# Shaping a minibinder against a TfoX N-terminal domain-containing protein

A phenylalanine sat in a loop of our target, between a methionine and a glycine, just beyond an arginine and a lysine. That meeting of oily and positively charged side chains marked the site. The target was a TfoX N-terminal domain-containing protein, and the binder a helical miniprotein of 72 residues. Plausible as they may seem, all the structures and binding effects here were computed, and none was measured.

The target sequence: MSYDEKLAARVRRALNRKQGLSERKMFGGICFMLNGNMCGGVLDDELIVRVLPDEYEAAMKRPHTRAFDFTGKPMKGFVVVSPDGCRSDAALKDWVAVGARCARALPAKGAKKRSRKKQLRAGVATPTLIRR

The starting binder: HLSKKEKIKRIIIRKIRELLKAGFGDDDVVDIYQATYDRVEEELDGDFPEDMEDFIDEVITKALKEMLKAMQ

Here is the predicted structure of the unmutated complex.
């Protein structure tokens, strides 16, 4: 388990006013969720950013980026930003906005999830009880 | 008699296998992770100490990597 706590605190501050914000440890780092959808995270000293499909090519052309590799194969729609790419608060806030935009474009996961990929088995997706 | 950690491992492997068989794959890693963690909480009724969260994360991460690589 390893992630830069100071970088995570910077991301948390950049996201603090967004509704539906939650966090979960994930992949040995920390992930930030908006309405149950990951917008970004911190792994070691690097920022992970989820990017809309039509923004992905442009994001990957920015300096200090690479594809997020989970199994030796790029995860589509995720960008890794090295420390030099998010050193300033302005650069960090811009990347966080990219991730938040992506996460908010996805259906909220706090509601009953409909099967989007072939027939899901009963009980594969756990409904989250929404208070009220 | 299984320890709590062994029960958690079995839940994790079963759920990941279920999702991969249903057609989830490399593009769904975050979704698979979330659904698997939720299944662990569900089957244990949320009854696990805080120090198990890191264990659950480590097991899901490792199992998902290994099982996705095996599909490639």
């Amino acid at each position: 388990m390893s992630y830069d706590e100071k970088l995570a605190a910077r991301v948390r501050r950049a996201l603090n006013r967004k509704q539906g914000l939650s966090e979960r440890k994930m992949f040995g780092g920390i992930c930030f969720m908006l309405n149950g959808n990951m917008c970004g995270g911190v792994l070691d000293d690097e920022l992970i950013v989820r990017v809309l499909p039509d923004e992905y090519e442009a994001a990957m052309k920015r300096p200090h980026t690479r594809a997020f590799d989970f199994t030796g194969k790029p995860m589509k729609g995720f960008v890794v930003v090295s420390p030099d790419g998010c050193r300033s608060d302005a650069a960090l806030k811009d990347w966080v906005a990219v991730g938040a935009r992506c996460a908010r474009a996805l259906p909220a996961k706090g509601a009953k999830k409909r099967s989007r990929k072939k027939q899901l088995r009963a009980g594969v997706a756990t409904p989250t009880l929404i208070r009220r | 008699h299984l320890s709590k950690k062994e029960k958690i491992k079995r839940i994790i492997i079963r759920k990941i296998r279920e999702l991969l068989k249903a057609g989830f794959g490399d593009d769904d890693v975050v979704d698979i992770y979330q659904a698997t963690y939720d299944r662990v909480e569900e089957e244990l009724d949320g009854d696990f100490p805080e120090d198990m969260e890191d264990f659950i994360d480590e097991v899901i991460t490792k199992a998902l990597k290994e099982m996705l690589k095996a599909m490639q």

A script chose the mutations, always in the binder. Each mutant was built on the running best, initially the starting design, and compared with it.

## 1. Tyr33 to Ile and Lys69 to Leu

Tyr33, in the binder's second helix, lay against target Met26 and Phe27 and hydrogen-bonded to the backbone of target Lys25. Lys69, in the third helix, rested on target Thr71.

The affinity prediction pointed down, and the starting design stayed. The binder docked differently, with Ile33 meeting target Phe27 and Phe70 but leaving Met26, and Leu69 finding no lasting partner. Losing either the ring or the lysine could have been responsible.

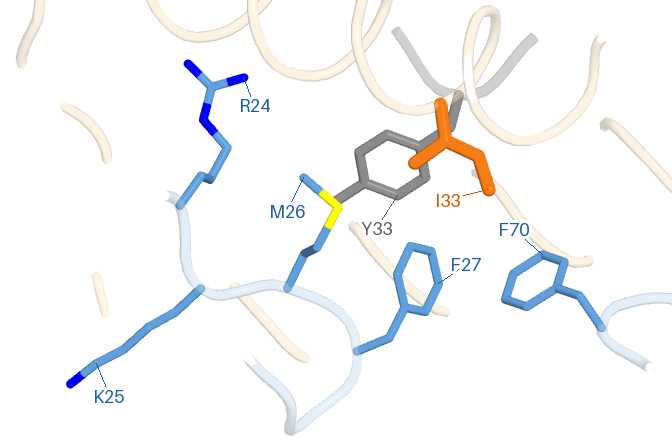
Tyr33 to Ile near target Lys25, Met26, Phe27 and Phe70, with the old side chain gray, the new one orange and the target's residues blue. Each close-up shows one of several predicted models, with close polar atoms joined by dashes; the discussion ignores those that don't recur across predictions.

## 2. Glu18 to Tyr and Gln34 to Asp

Glu18, in the first helix, only brushed target residues 122 to 124. Gln34, in the second, touched target Met33 and hydrogen-bonded to the backbone of target Gly36.

It seemed from the prediction that the pair left affinity about where it was, and neither was kept. Tyr18 reached target Arg132, while Asp34 engaged target Arg24 through a salt bridge and a backbone hydrogen bond. The binder also moved, and its Val30 exchanged target Phe27 for Met26, so gains and losses may have cancelled.

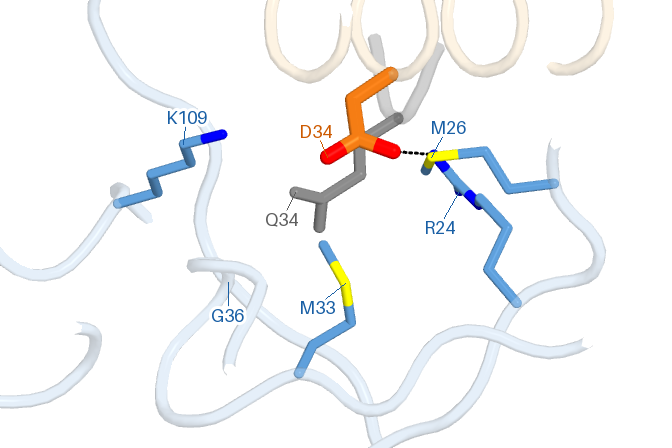
Gln34 to Asp, with target Arg24, Met33 and Gly36.

## 3. Tyr37 to Arg and Leu68 to His

Tyr37, in the second helix, leaned on target Arg24. Leu68, late in the third, covered target Phe70 and Thr71.

This mutant was expected to bind less avidly than the running best and was dropped. Arg37 still touched target Arg24, now placing like charges together. In a shifted pose, His68 met target Lys73 instead, and binder Lys69 left target Thr71. Both charge repulsion and lost hydrophobic contact were plausible causes.

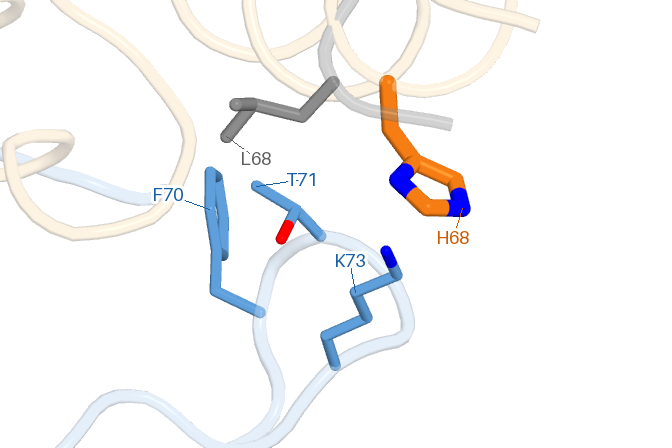
Leu68 to His, with target Phe70, Thr71 and Lys73.

## 4. Lys15 to Ile

Lys15, in the first helix, merely grazed target Gly123.

Isoleucine here left predicted binding essentially as it was, and it was not adopted. It made no lasting contact, although the binder moved and its Gln34 slipped off target Met33. A hydrophobic side chain presumably had little to offer with nothing to bury itself against.

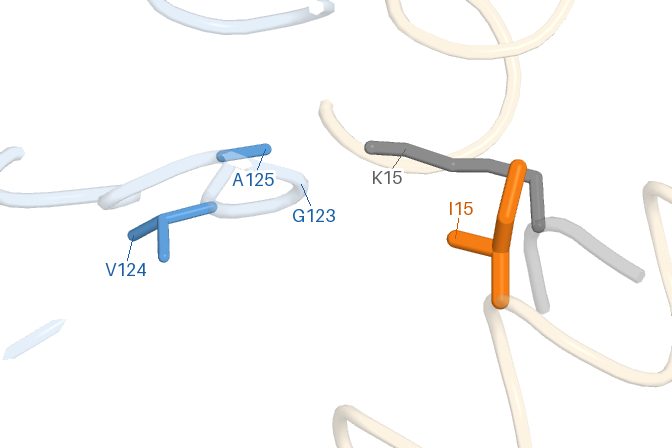
Lys15 to Ile, with target Gly123, Val124 and Ala125.

## 5. Tyr33 to Phe

Here we returned to Tyr33, which touched target Met26 and Phe27 and bonded to the backbone of target Lys25.

When phenylalanine was introduced, predicted binding improved, and this mutant became the running best. Phe33 gave up the hydrogen bond but held both hydrophobic neighbours, which isoleucine had not done. As the binder resettled, its Glu41 formed a salt bridge with target Arg24 and its Val30 left target Phe27. The patch probably suited an aromatic ring, and a hydroxyl, which is costly to strip of water, may not have paid its way.

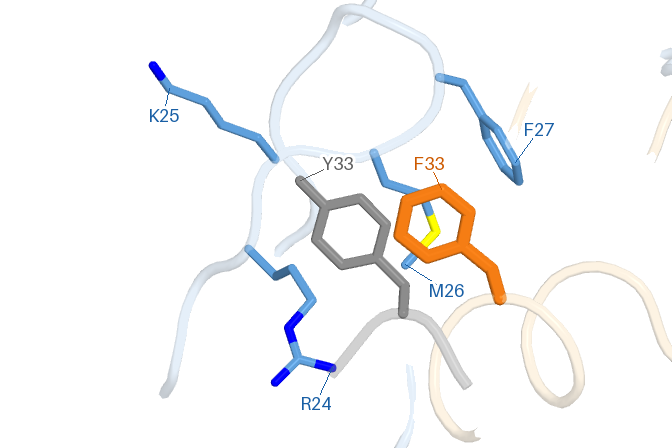
Tyr33 to Phe, with target Lys25, Met26 and Phe27.

## 6. Asp31 to Glu

Asp31, in the second helix, by now had only a glancing contact with target Lys109.

In the presence of glutamate, computed binding appeared largely unaffected, so aspartate stayed. The pose adjusted and the longer acid formed a salt bridge with target Arg50. Such a pair may gain little over the contacts both charges already make with water.

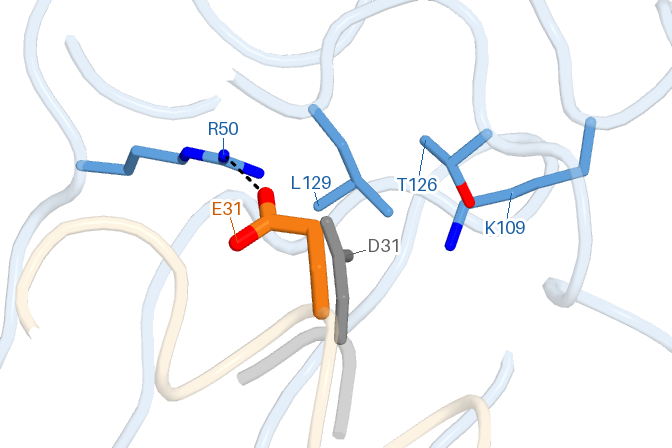
Asp31 to Glu, with target Arg50 and Lys109.

## 7. Lys69 to Phe and Gln72 to Glu

Lys69 lay on target Thr71. Gln72, the binder's last residue, hydrogen-bonded to that same threonine and touched target Lys73.

The predicted affinity fell, and the mutant was set aside. Phe69 contacted target Thr71 and Gly72, but Glu72 held nothing consistently, despite the lysine nearby. Binder Leu68 also left target Phe70, although binder Val30 regained target Phe27. A loosened hold at the binder's end was the likely cost, without either mutation being singled out.

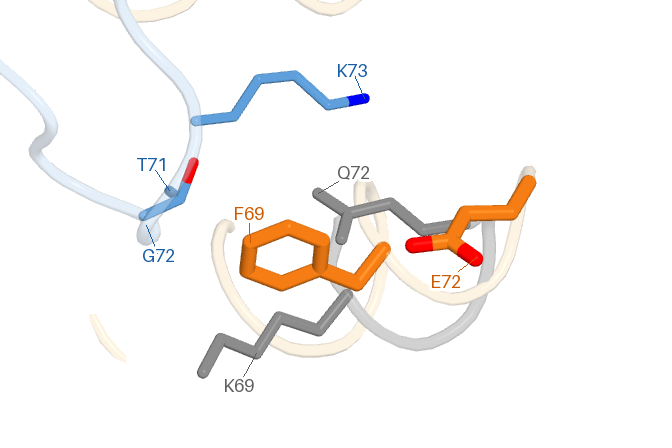
Lys69 to Phe and Gln72 to Glu, with target Thr71, Gly72 and Lys73.

## 8. Asp38 to Val and Leu68 to Gln

Asp38, in the second helix, formed a salt bridge with target Arg24, while Leu68 covered target Phe70 and Thr71.

The calculation suggested that these mutations lowered affinity, and they were discarded. Val38 scarcely reached the arginine. Gln68 hydrogen-bonded to target Thr71 but left Phe70. The binder shifted, and its Leu64, Lys69 and Gln72 lost contacts with that same loop. As with histidine, a polar residue at 68 may have been a poor match for the target's ring, though the missing salt bridge could also have mattered.

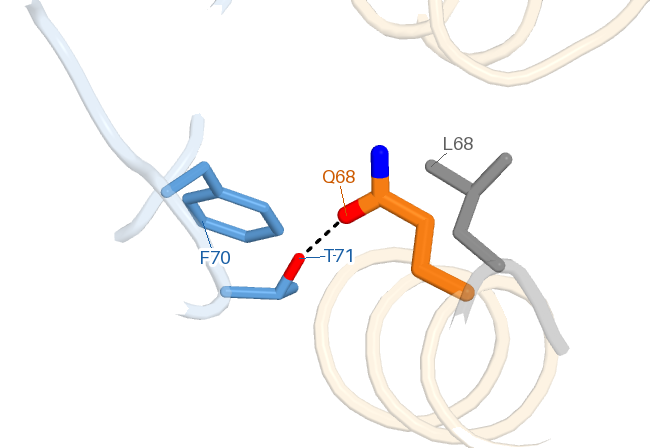
Leu68 to Gln, with target Phe70 and Thr71.

## 9. Val30 to Trp and Tyr37 to Glu

Val30, early in the second helix, nestled among target Met26, Met38 and Phe78. Tyr37 leaned on target Arg24.

This mutant was predicted to bind about as well as the running best, which therefore stood. Trp30 spread further, reaching target Phe27, Leu43 and Phe68, and Glu37 paired with the arginine. But the binder moved, breaking the salt bridges from its Glu41 to target Arg24 and its Asp54 to target Lys25. The larger hydrophobic footprint may have been offset by those losses.

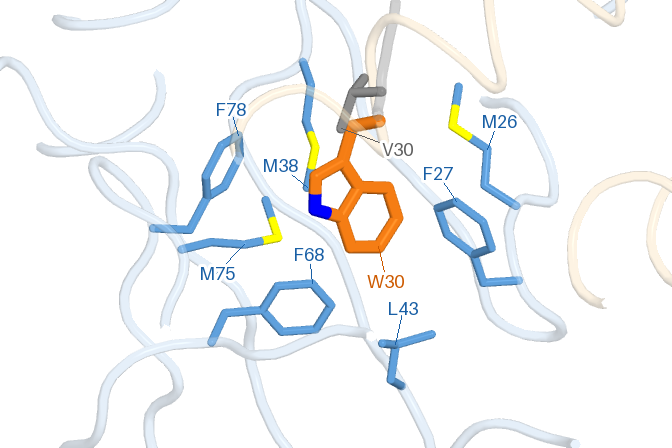
Val30 to Trp, with target Met26, Phe27, Met38, Leu43, Phe68 and Phe78.

## 10. Asp27 to Asn and Asp38 to Met

Asp27, in the loop before the second helix, was only lightly in touch with target Lys76. Asp38 was paired with target Arg24.

Together the mutations left modelled binding roughly as it was, and neither went forward. Asn27 skimmed target Pro74, Met75 and Lys76, Met38 had no regular partner, and binder Gln72 lost its bond to target Thr71. The Asp38 salt bridge thus looked dispensable, which cast more suspicion on Leu68 to Gln in mutant 8.

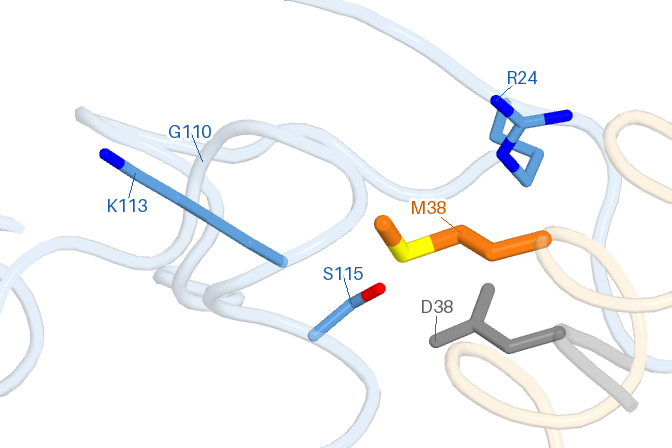
Asp38 to Met, with target Arg24, Lys113 and Ser115.

## 11. Asp26 to Asn and Gln34 to Asn

Asp26, in the same binder loop, formed a salt bridge with target Lys73. Gln34 hydrogen-bonded to the backbone of target Gly36.

With both asparagines introduced, predicted binding rose, giving a new running best. Asn26 still touched target Lys73 and now hydrogen-bonded to target Thr71 and the backbone of Pro74. Asn34 turned to target Arg24, bonding to it both directly and through a backbone contact. Binder Asp27 also gained a bond to the backbone of target Lys76.

An amide can donate as well as accept hydrogen bonds, which may have helped the two loops knit together. Aspartate at 34 had reached the arginine too, without a net gain, but neither asparagine was tested alone.

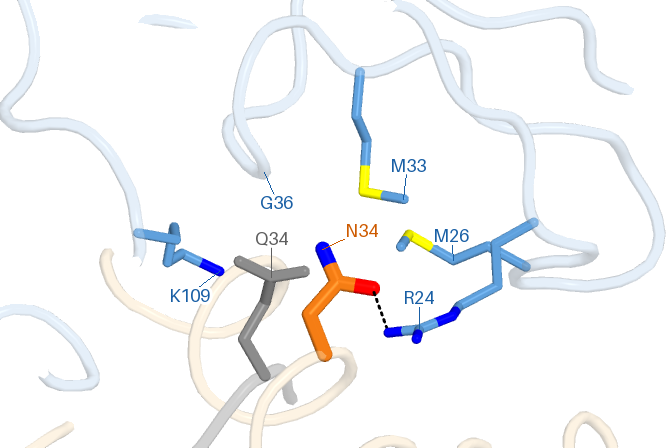
Gln34 to Asn, with target Arg24, Met33 and Gly36.

## 12. Asp54 to Asn

Asp54, in the third helix, touched target Met1 and formed a salt bridge with target Lys25.

With asparagine in its place, predicted binding appeared much the same, and the running best was retained. Asn54 hydrogen-bonded to the lysine, so a neutral polar partner apparently served as well as a charged one.

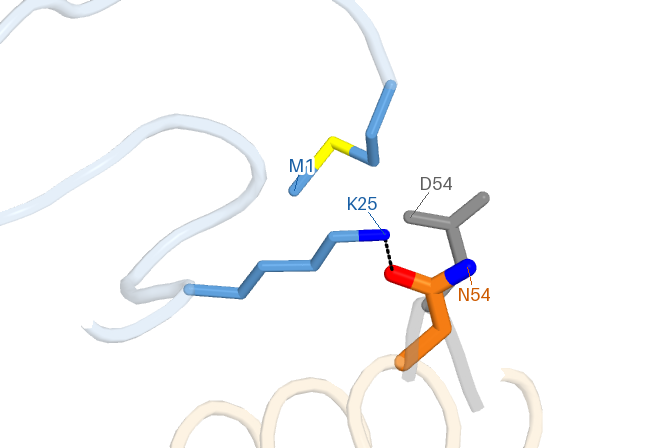
Asp54 to Asn, with target Met1 and Lys25.

## 13. Lys7 to Arg

Lys7, early in the first helix, had no persistent contact with the target.

The affinity prediction was flat, and lysine stayed. Arginine found no partner either, as one might expect when swapping positive residues away from the interface.

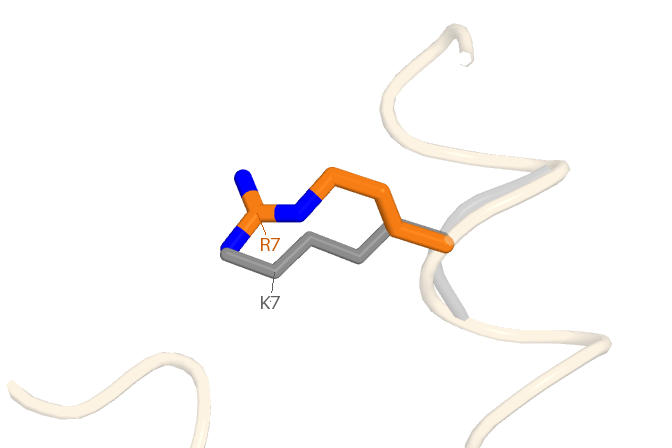
Lys7 to Arg, with the old binder laid onto the new pose and no target residue close enough to draw.

## 14. Asp28 to Thr and Lys69 to Ala

Asp28, just before the second helix, had no stable partner on the target. Lys69 rested on target Thr71.

It seemed that this pair lowered predicted affinity, and it was left behind. The pose changed somewhat, and neither new residue held the target. Alanine was probably too short to stand in for lysine's long hydrocarbon stem. Leucine and phenylalanine had also appeared here in mutants predicted to be weaker, though always alongside another mutation.

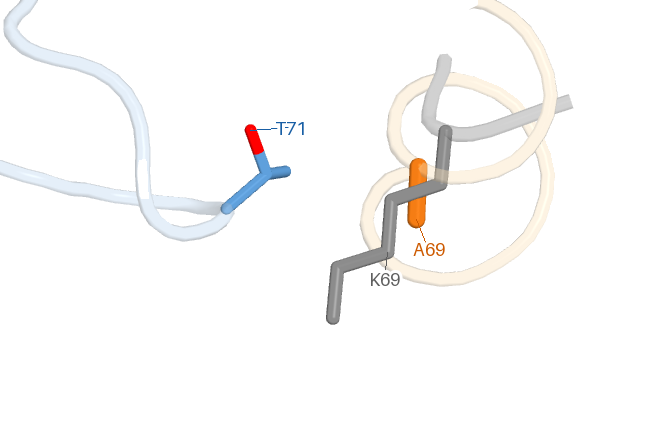
Lys69 to Ala, with target Thr71.

## 15. Asp27 to Ile and Asp57 to Glu

Asp27 lay against target Lys76 and bonded to its backbone. Asp57, in the third helix, touched target Met26 and Phe27 and hydrogen-bonded to the backbone of target Phe27 and Gly28.

This mutant was expected to bind far less avidly than the running best, and it went no further. Glu57 kept those backbone bonds, but Ile27 lost hold of the target. In the altered pose, binder Asn26 lost its bonds to target Thr71 and Pro74, and binder Asp28 replaced Asp31 as the partner of target Arg50.

Since asparagine at 27 had been tolerated, a branched, nonpolar residue may have upset the loop. The longer acid at 57 could equally have pushed the binder out of position.

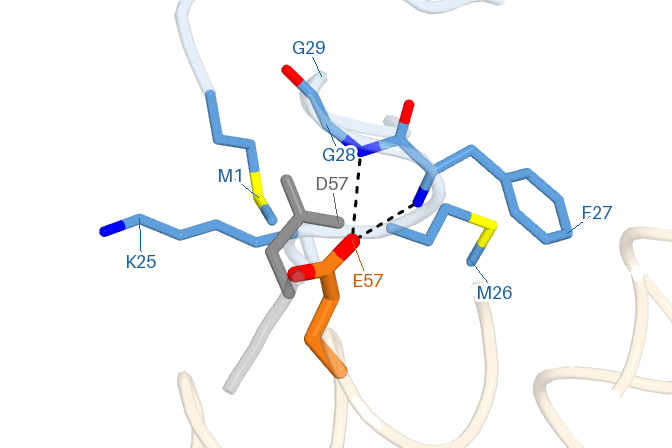
Asp57 to Glu, with target Lys25, Met26, Phe27 and Gly28.

## 16. Lys15 to Arg and Val29 to Ala

Lys15 had no steady partner at this point. Val29, at the start of the second helix, sat among target Phe27, Phe70 and Met75.

These mutations strengthened predicted binding, and both entered the running best. Arg15 just grazed target Thr128. Ala29 kept target Phe70 and Met75 but no longer touched Phe27, and binder Asp57 also lost its close packing against that residue. The contacts did not explain the gain. Alanine favors helices more than valine and might have eased crowding, but arginine's share remained unknown.

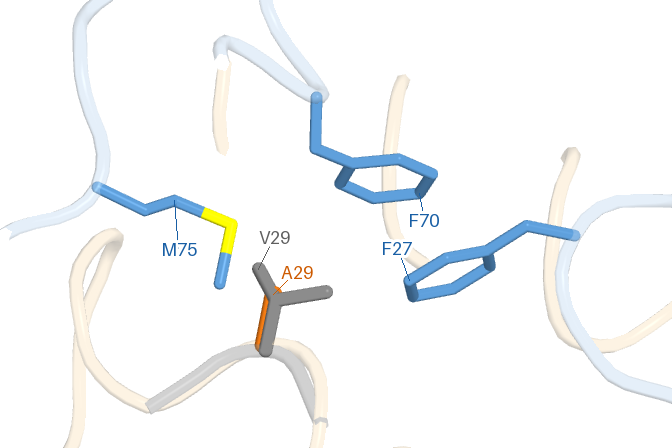
Val29 to Ala, with target Phe27, Phe70 and Met75 and the old binder laid onto the new pose.

## 17. Glu42 to Leu and Leu64 to Phe

Glu42, in the second helix, made no lasting target contact. Leu64, in the third, pressed against target Phe70.

When the two mutations were introduced, computed binding declined, and they were not kept. Leu42 found target Leu120, but Phe64 only skimmed target Thr71. Binder Thr61 and Leu68 both came away from target Phe70, and binder Asn34 lost its backbone bond with target Arg24. The bulkier ring may have disrupted the cluster around Phe70, although it was not tested alone.

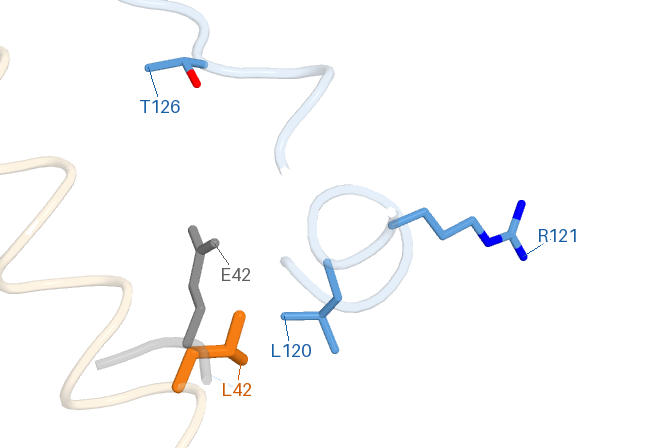
Glu42 to Leu, with target Leu120, Arg121 and Thr126.

## 18. Asp54 to Asn and Glu58 to Lys

Asp54 was paired with target Lys25, while Glu58, a turn further along the third helix, had no regular partner.

In the presence of both mutations, predicted binding appeared little changed, and the running best stood. Asn54 again hydrogen-bonded to the lysine, and Lys58 stayed unengaged. Neither negative charge seemed essential.

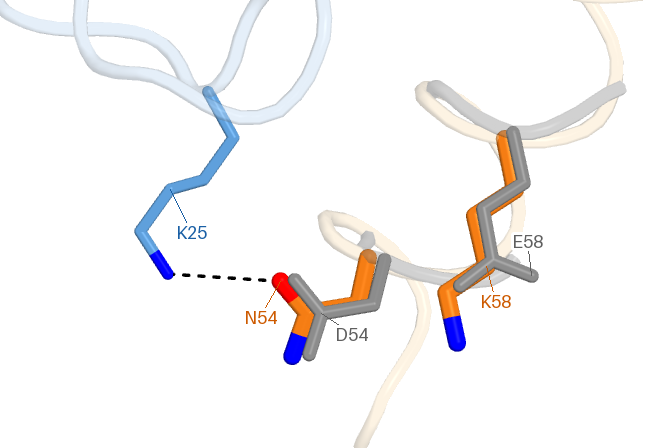
Asp54 to Asn and Glu58 to Lys, with target Lys25.

## What the predictions favored

The best design overall was mutant 16, carrying Lys15 to Arg, Asp26 to Asn, Val29 to Ala, Tyr33 to Phe and Gln34 to Asn. It was predicted to bind far better than the starting design, with a confidently modelled interface.

Its sequence: HLSKKEKIKRIIIRRIRELLKAGFGNDDAVDIFNATYDRVEEELDGDFPEDMEDFIDEVITKALKEMLKAMQ

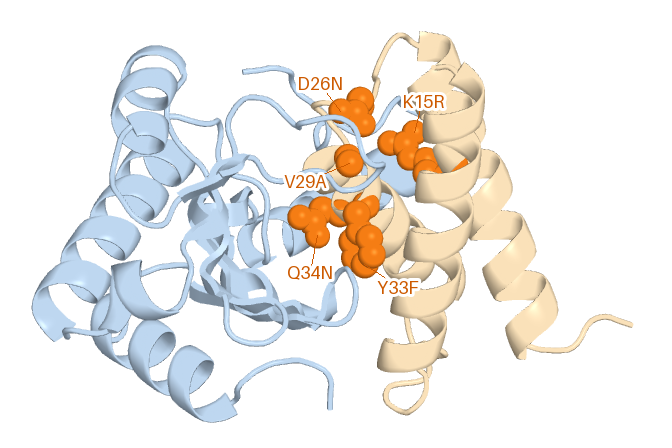
The whole final complex, with the target pale blue, the binder pale orange and the side chains that differ from the start as orange spheres.

The predictions favored a hydrophobic core around target Met26, Phe27 and Phe70. The binder met it with phenylalanine at 33, alanine at 29, and valine at 30, which also reached target Met38 and Phe78. Along the third helix, binder Thr61, Leu64, Lys65 and Leu68 gathered on target Phe70, while binder Lys69 and Gln72 held target Thr71.

Around that core, the models favored short polar side chains: binder Asn26 and Asp27 against the target loop from Thr71 to Lys76, binder Asn34 at target Arg24, and binder Asp57 at the backbone of target Phe27 and Gly28. Binder acids at 31, 38, 41 and 54 complemented target Arg50, Arg24 and Lys25, but adding or removing a salt bridge often made little predicted difference.

The things to avoid, with the caution that each came from a double mutant, were loss of the ring at binder position 33, a polar residue at 68, extra bulk at 64, a positive charge at 37, and replacement of Lys69 or Gln72. Above all, the predictions disfavored combining isoleucine at 27 with a longer acid at 57.